# Reading a minibinder interface on a receiver domain

The surface in question is mostly helical, with a little strand and loop at its edge, and it mixes hydrophobic side chains with charged ones. It belongs to a response regulator receiver domain-containing protein from Cnuella takakiae, and the sequence here may be just one domain of that protein.

Target: MRILILDDNQDAFALTDNLLKDCIQGAITFYANEEIALYKLLEHLSKRGELLPDLILIELHMPGFDAWEMLKELQRKSETRVIPIAFFTRLKSAKSHLFASRLNTPLFYKGKRFIDQAYAIHKLKKWFDNLAPTDNSYQSIF

Starting binder, a 64-residue minibinder: MVISFVKNRSEQRRALREELREFFKLYERMGPEEFVKYFSDDDPSGFTVEDIEFFFKFFKKLEQ

Predicted structure:
């Protein structure tokens, strides 16, 4: 499972990376510390004919970040439009759940303890495994 | 208190193992139904008995 993580906090990424590899056998991670780095990484993989990520995880608690604009940009190209996206965030509030719902994007709260993140990864994996591709539609992923 | 610095993988696994020990101590005291209620949040995908089984398997994996 190939997972791209967007998070401006490198320490937060390293914790999540370690837990993903503990929770998901064979997990491979890609790191983007900012929006531009994510687009450059996806473009680089695409141009080299390499496999794109199976999943993109997005932290919402980043200064100046516009999740709506990013989702629109990822939908613009056919190769990135099909990649499942979930919010994997330190930001827990009723507002963030409403925001995620309006974007048709699942939200997983990291929590403060290591066990909270492991639990969030478990729920995320169950969600991802229930994304059944059909023979006729990429839209069944969302 | 959560420290912003990244712990190395061995230290993180040790800390996770200690958190799991406390988790199972609470489970033994409460029983499965009360424990699930205690760890459920307002999230519709709340904590279930199957999640307890996940953590038992995960804890055994970390005991190596």
């Amino acid at each position: 499972m190939r997972i791209l993580i967007l998070d401006d906090n490198q320490d937060a990424f390293a914790l999540t990376d370690n837990l993903l590899k503990d929770c998901i056998q064979g997990a491979i991670t890609f790191y983007a510390n900012e929006e531009i780095a994510l687009y450059k990484l996806l473009e680089h993989l695409s141009k080299r004919g390499e496999l794109l990520p199976d999943l993109i995880l997005i932290e919402l608690h980043m200064p100046g970040f516009d999740a709506w604009e990013m989702l629109k940009e990822l939908q613009r190209k056919s190769e990135t439009r099909v990649i499942p996206i979930a919010f994997f965030t330190r930001l827990k509030s009723a507002k963030s759940h409403l925001f995620a719902s309006r974007l048709n994007t699942p939200l997983f709260y990291k929590g403060k303890r290591f066990i909270d993140q492991a639990y969030a990864i478990h729920k995320l994996k169950k969600w991802f495994d229930n994304l059944a591709p059909t023979d006729n539609s990429y839209q069944s992923i969302f | 208190m959560v420290i912003s610095f990244v712990k190395n993988r061995s230290e993180q696994r040790r800390a996770l193992r200690e958190e799991l020990r406390e988790f199972f101590k609470l489970y033994e005291r409460m029983g499965p139904e009360e424990f699930v209620k205690y760890f459920s949040d307002d999230d519709p995908s709340g904590f279930t008995v199957e999640d307890i089984e996940f953590f038992f398997k995960f804890f055994k994996k970390l005991e190596q």

Every structure and binding outcome that follows is computed, with no experimental measurement behind it. Mutations always refer to the binder, and each candidate is built on and compared with the baseline, the best design so far. The starting binder, our first baseline, has no reliably modelled position on the target.

## The central loop and the amino-terminal end

Would P44Y count as an affinity-maturing mutation?

Prediction: Yes, it matures affinity. With proline at this loop position, there is no dependable complex to inspect. The new Tyr44 lies against the target's Asp116 and Tyr119 and hydrogen bonds to Asp116. A ring with a polar tip suits neighboring aromatic and acidic residues, and plausibly gives the loop an anchor. P44Y enters the baseline.

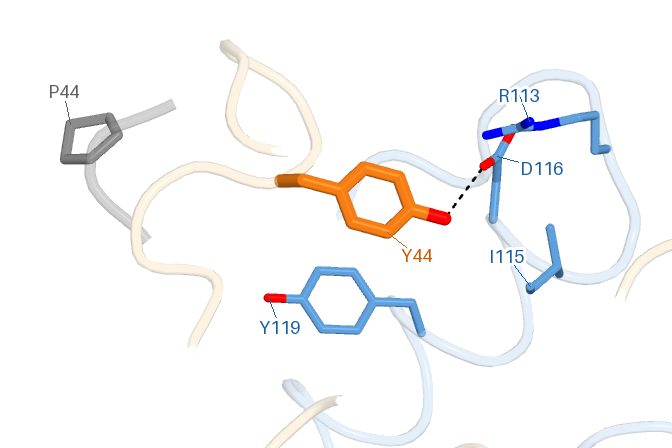
P44Y beside the target's Arg113, Ile115, Asp116 and Tyr119, with the old side chain gray, the new one orange and target residues blue. Throughout, dashed lines are the polar contacts of just the one model drawn; the discussion ignores those that don't recur across predictions.

True or false: the V2S candidate would outperform the baseline in binding the target.

Prediction: False, the two would tie. Neither valine nor serine at this spot in the amino-terminal loop keeps hold of the target. Farther off, the binder's Lys61 comes to rest on the target's Asp22, without evident benefit. Val2 stays.

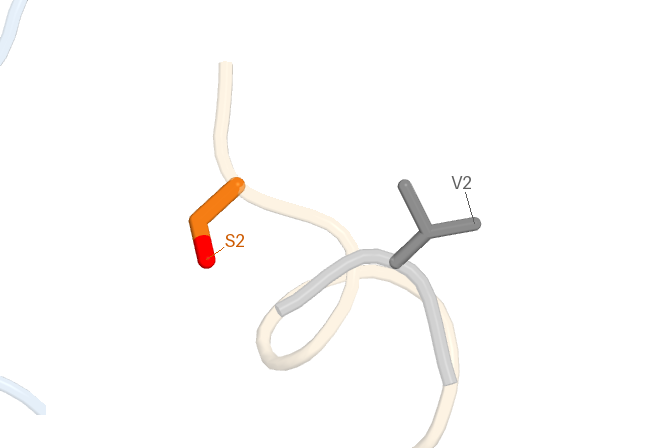
V2S, with no target residue near enough to draw.

Is the binder improved by N8F/L16I?

Prediction: It appears not; binding worsens sharply. The binder's Asn8 is a loop residue with no lasting target contact, whereas its Leu16, in the first helix, rests on the target's Phe114 and Ile115. With both changed, the complex can no longer be modelled with confidence. Isoleucine branches closer to the backbone and may fit that patch poorly, but the new phenylalanine could also be responsible. Neither is kept.

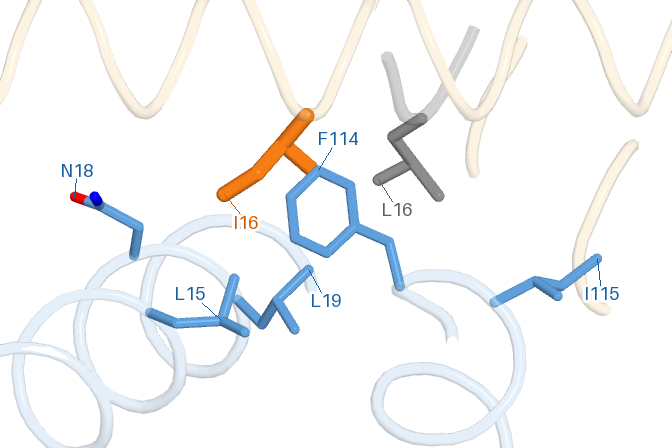
L16I near the target's Leu15, Asn18, Leu19, Phe114 and Ile115.

Is D43K/Y44L harmful or helpful to the complex?

Prediction: Harmful. In the baseline, the binder's Asp43 touches the target's Tyr109 and forms a salt bridge with its Lys92. Lysine would put like charges together, while leucine next door cannot make the hydrogen bond to the target's Asp116. Either change could explain why the binder's placement becomes uncertain, and the baseline stands.

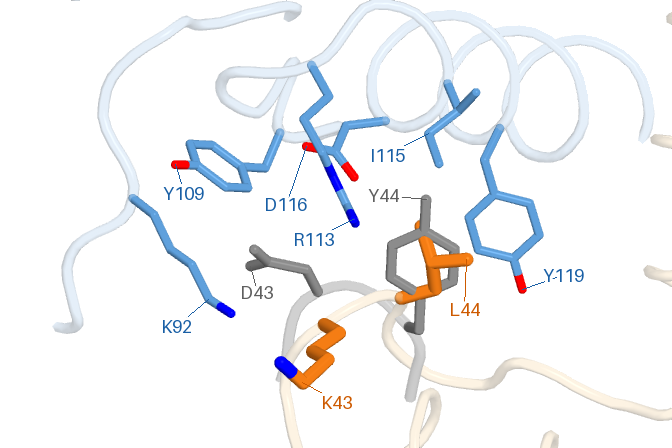
D43K/Y44L among the target's Lys92, Tyr109, Asp116 and Tyr119.

## The first helix and loop position 44

Suppose we introduce Q12M/Y44M. What happens to binding?

Prediction: Binding stays about where it is. The binder's Gln12, in the first helix, packs against the target's Leu15 and Phe114 and hydrogen bonds to Asn18 and the Leu15 backbone. Met12 gives up those bonds but extends the packing to Asn18 and Leu19. Met44 likewise loses the bond to the target's Asp116, settling on Ile115 and Tyr119.

Elsewhere, the backbone of the binder's Phe47 gains a hydrogen bond to the target's Tyr119, while the binder's Glu19 and Phe54 stop packing against the target's Ile115 and Ala118, respectively. Gains and losses may simply cancel. The baseline is unchanged.

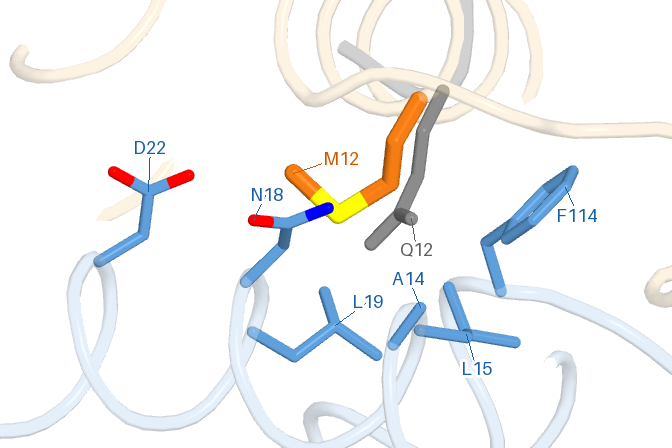
Q12M beside the target's Leu15, Asn18, Leu19 and Phe114.

Does Q12S/Y44I mature affinity?

Prediction: No, it erodes affinity severely. No trustworthy binding mode remains. Serine is probably too short to cover the target's Leu15 and Phe114 as glutamine does, and isoleucine has neither tyrosine's ring and hydroxyl nor methionine's flexible reach. We cannot apportion the loss between them, and both are dropped.

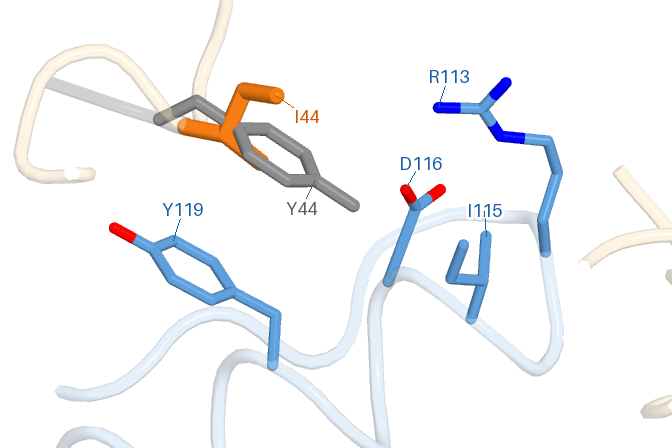
Y44I near the target's Arg113, Ile115, Asp116 and Tyr119.

True or false: M1H/L20W would bind the target better than the baseline does.

Prediction: False, it would underperform by a wide margin. The binder's Met1 has no regular partner on the target, but its Leu20, in the first helix, sits against the target's Ile115. The candidate has no convincing docked arrangement. Crowding by the much larger tryptophan is the likelier cause, though the mutations are not tested apart. Neither carries forward.

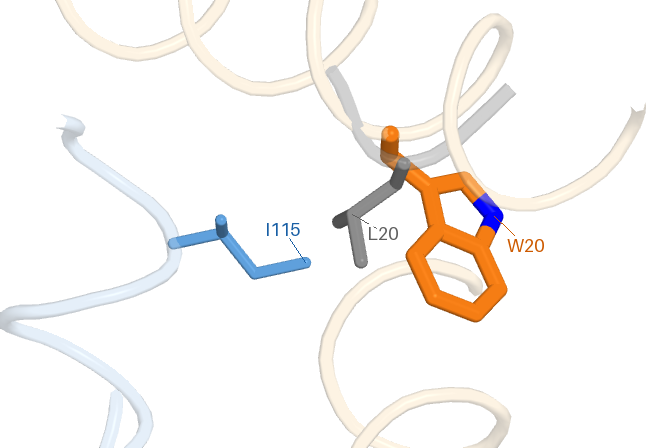
L20W next to the target's Ile115.

Does Y44F improve the binder?

Prediction: It appears not; binding worsens. Phenylalanine keeps the ring and removes only the hydroxyl, yet the model no longer places the binder securely. This suggests that Tyr44's hydrogen bond to the target's Asp116 matters when a rigid ring occupies the site. It is not an absolute requirement, since the candidate with both methionines ties without it. Tyr44 stays.

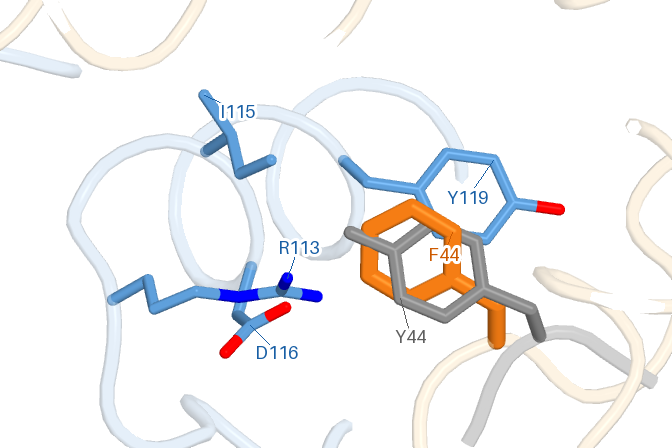
Y44F facing the target's Arg113, Ile115, Asp116 and Tyr119.

Would Y44E harm the complex or help it?

Prediction: It would harm it. Again the binding mode becomes doubtful. Glutamate offers less surface to the target's Tyr119 and brings a negative charge toward Asp116, so a polar tip alone seems insufficient. The baseline keeps its tyrosine.

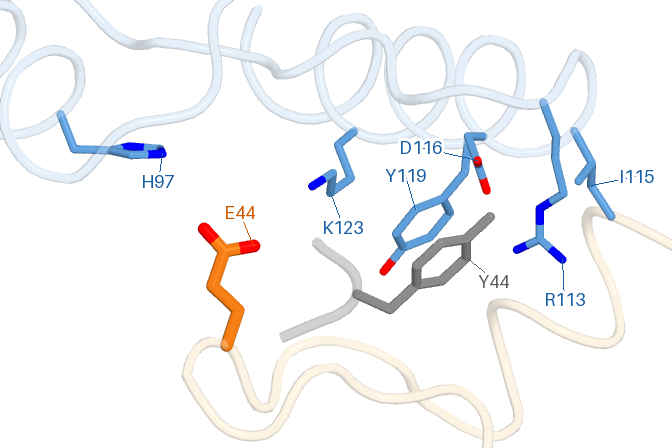
Y44E amid the target's Arg113, Asp116, Tyr119 and Lys123.

If we make A15I, what happens to binding?

Prediction: Binding increases. At this position in the binder's first helix, alanine and isoleucine both touch the target's Phe114. The partner is the same, so the likely explanation is that the larger hydrophobic side chain covers more of the ring. A15I joins P44Y in the baseline.

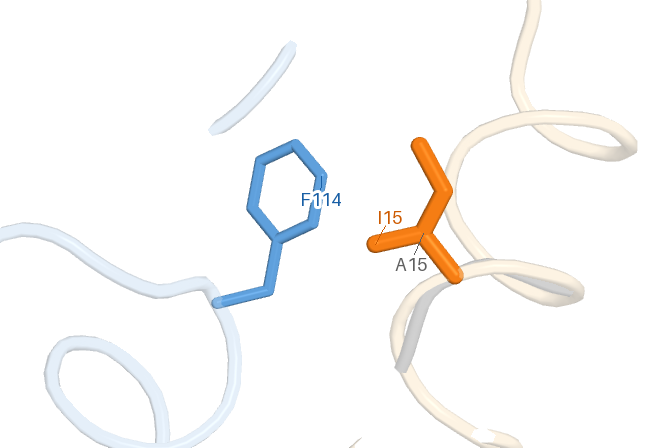
A15I against the target's Phe114.

## The third helix and the edges of the interface

Would G46Y/F55M be considered affinity-maturing?

Prediction: No, it greatly erodes affinity. The binder's loop residue Gly46 only grazes the target's Tyr119, while its Phe55, in the third helix, lies on Ile115 and Tyr119. After the mutations, the binder has no well-defined seat. Tyrosine may strain or crowd a loop that suits glycine, and methionine may be a poor substitute for a flat ring. Both are set aside.

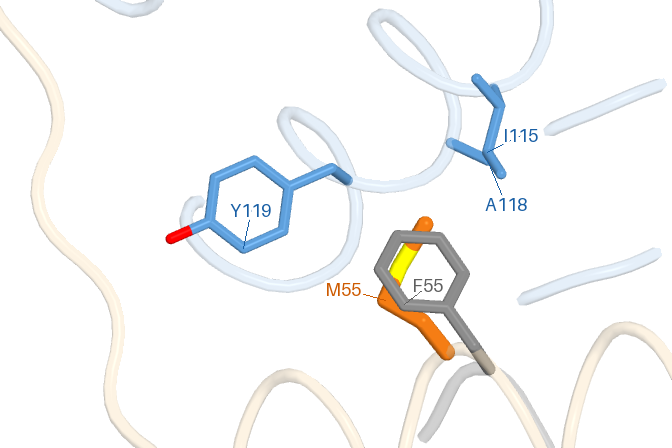
F55M near the target's Ile115, Ala118 and Tyr119.

True or false: V6L/F58L would beat the baseline at binding the target.

Prediction: True, it would outperform it. Oddly, both positions lose contacts. In the amino-terminal loop, Val6 touches the target's Leu15 and Phe114, but Leu6 has no consistent partner. In the third helix, Leu58 retains Phe58's contacts with the target's Asp22 and Cys23 but no longer reaches Ala118.

The gains come elsewhere: the binder's Asp51 meets the target's His122, its Phe54 meets Cys23, and its Lys61 hydrogen bonds to the backbone of the target's Lys21. Perhaps a smaller residue at 58 lets this helix settle differently, although neither mutation can take the credit alone. Both enter the baseline.

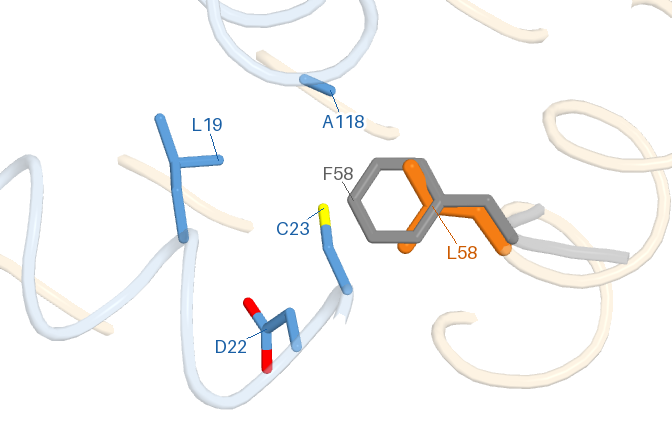
F58L beside the target's Leu19, Asp22, Cys23 and Ala118.

Is the binder any better for M1S?

Prediction: It appears not; little changes. The binder's first residue makes no sustained contact with the target as methionine or serine, so its chemistry probably matters little here. Met1 remains.

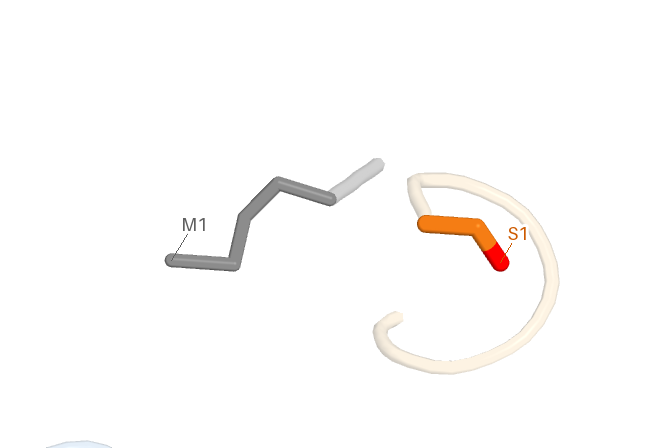
M1S, with no target residue within drawing range.

Is I3R/Q12V harmful or helpful for binding?

Prediction: Helpful. The binder's Ile3 has no steady partner, whereas Arg3 rests on the target's Asp11. The charges are complementary, though the model shows packing rather than a salt bridge. Val12 trades glutamine's hydrogen bonds for packing against the target's Leu15, Asn18, Leu19 and Phe114, the same largely hydrophobic patch that methionine covers.

The binder's Leu6 now engages the target too, touching Asp11 and Leu15 and hydrogen bonding through its backbone to Asn18. Meanwhile, the binder's Lys61 loses its bond to the target's Lys21 and its packing on Asp22. A better-seated amino-terminal end may outweigh that loss. The pair is carried forward, with the credit undivided.

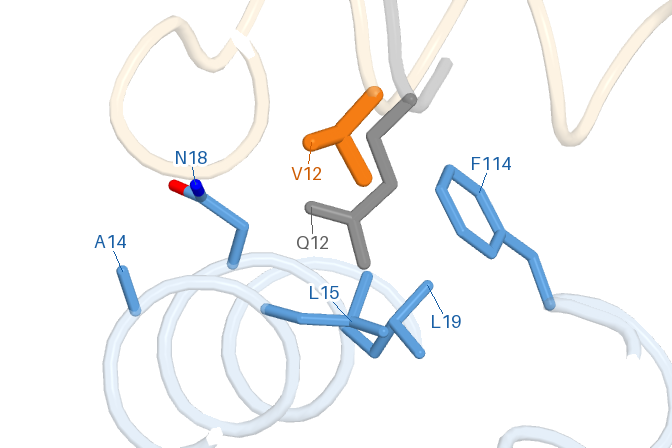
Q12V among the target's Ala14, Leu15, Asn18, Leu19 and Phe114.

Say we introduce E50D. How does binding respond?

Prediction: Binding stays roughly level. The binder's Glu50, in the third helix, hydrogen bonds to the target's His122 and forms a salt bridge with Lys126. The shorter aspartate maintains neither. The contacts alone do not explain the tie, though the binder's neighboring Asp51 engages the same residues in the baseline and may suffice. Glu50 is retained.

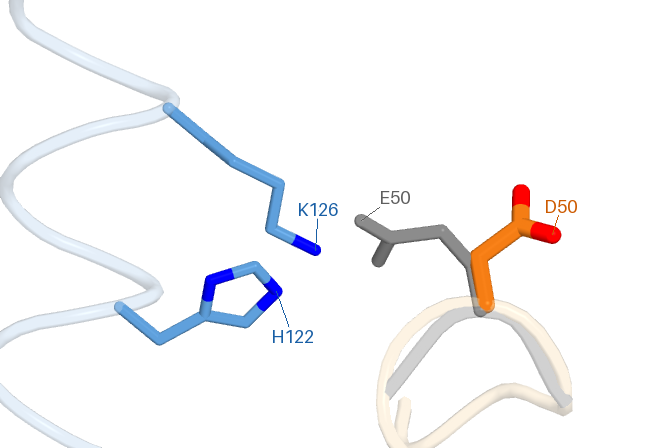
E50D near the target's His122 and Lys126.

Would R3K mature affinity?

Prediction: No, affinity stays essentially flat. Lysine keeps the positive charge but only brushes the target's Asp11, where arginine packs against it. Close packing at this edge therefore seems to add little. Arg3 stays.

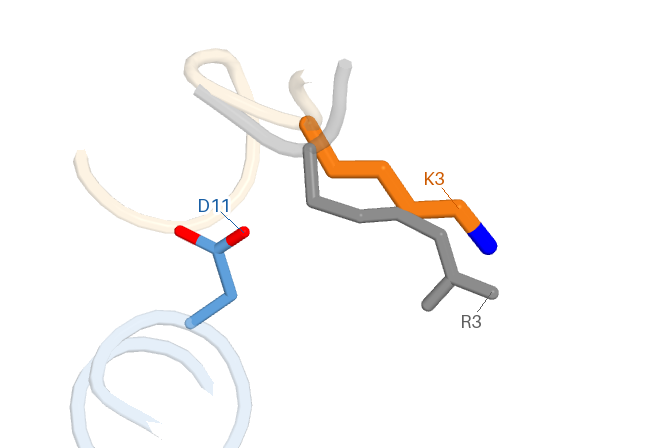
R3K beside the target's Asp11.

## The interface as a whole

The best design carries I3R/V6L/Q12V/A15I/P44Y/F58L. It is predicted to bind far better than the starting binder, and its interface is modelled with confidence.

Final binder: MVRSFLKNRSEVRRILREELREFFKLYERMGPEEFVKYFSDDDYSGFTVEDIEFFFKLFKKLEQ

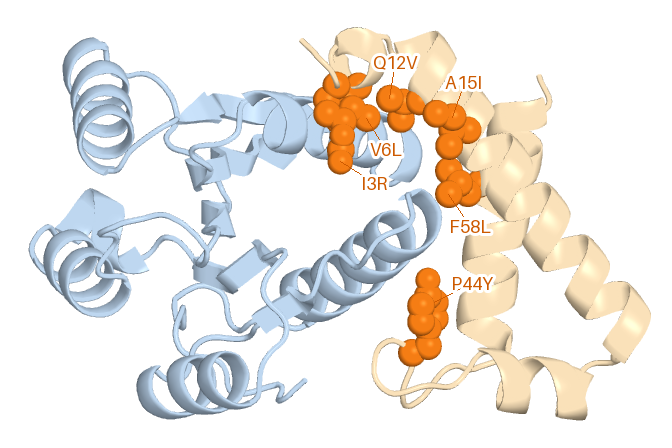
The whole final complex, with the target pale blue, the binder pale orange and the side chains that differ from the start as orange spheres.

So what does this target want? The predictions favor hydrophobic cover for its Leu15, Leu19, Phe114 and Ile115, supplied by the binder's Leu6, Val12, Ile15, Leu16, Leu20 and Phe23. The binder's Phe54, Phe55 and Leu58 extend that cover across the target's Cys23, Ala118 and Tyr119. The clearest single gains come from isoleucine at binder position 15 and tyrosine at 44, which combines packing with a hydrogen bond to the target's Asp116.

Around this core, the modelled charges are complementary. The binder's Asp43 pairs with the target's Lys92, its Glu50 and Asp51 with Lys126, and its Arg9, Arg13 and Lys61 with Asp22. Binder positions 1, 2, 3 and 50 tolerate the single substitutions tried.

The predictions argue against phenylalanine or glutamate at binder position 44. Less decisively, because these mutations come in pairs, they also discourage reversing the charge at 43, serine at 12, branched aliphatic residues at 44, added bulk at 20 or 46, and disturbing Leu16 or Phe55.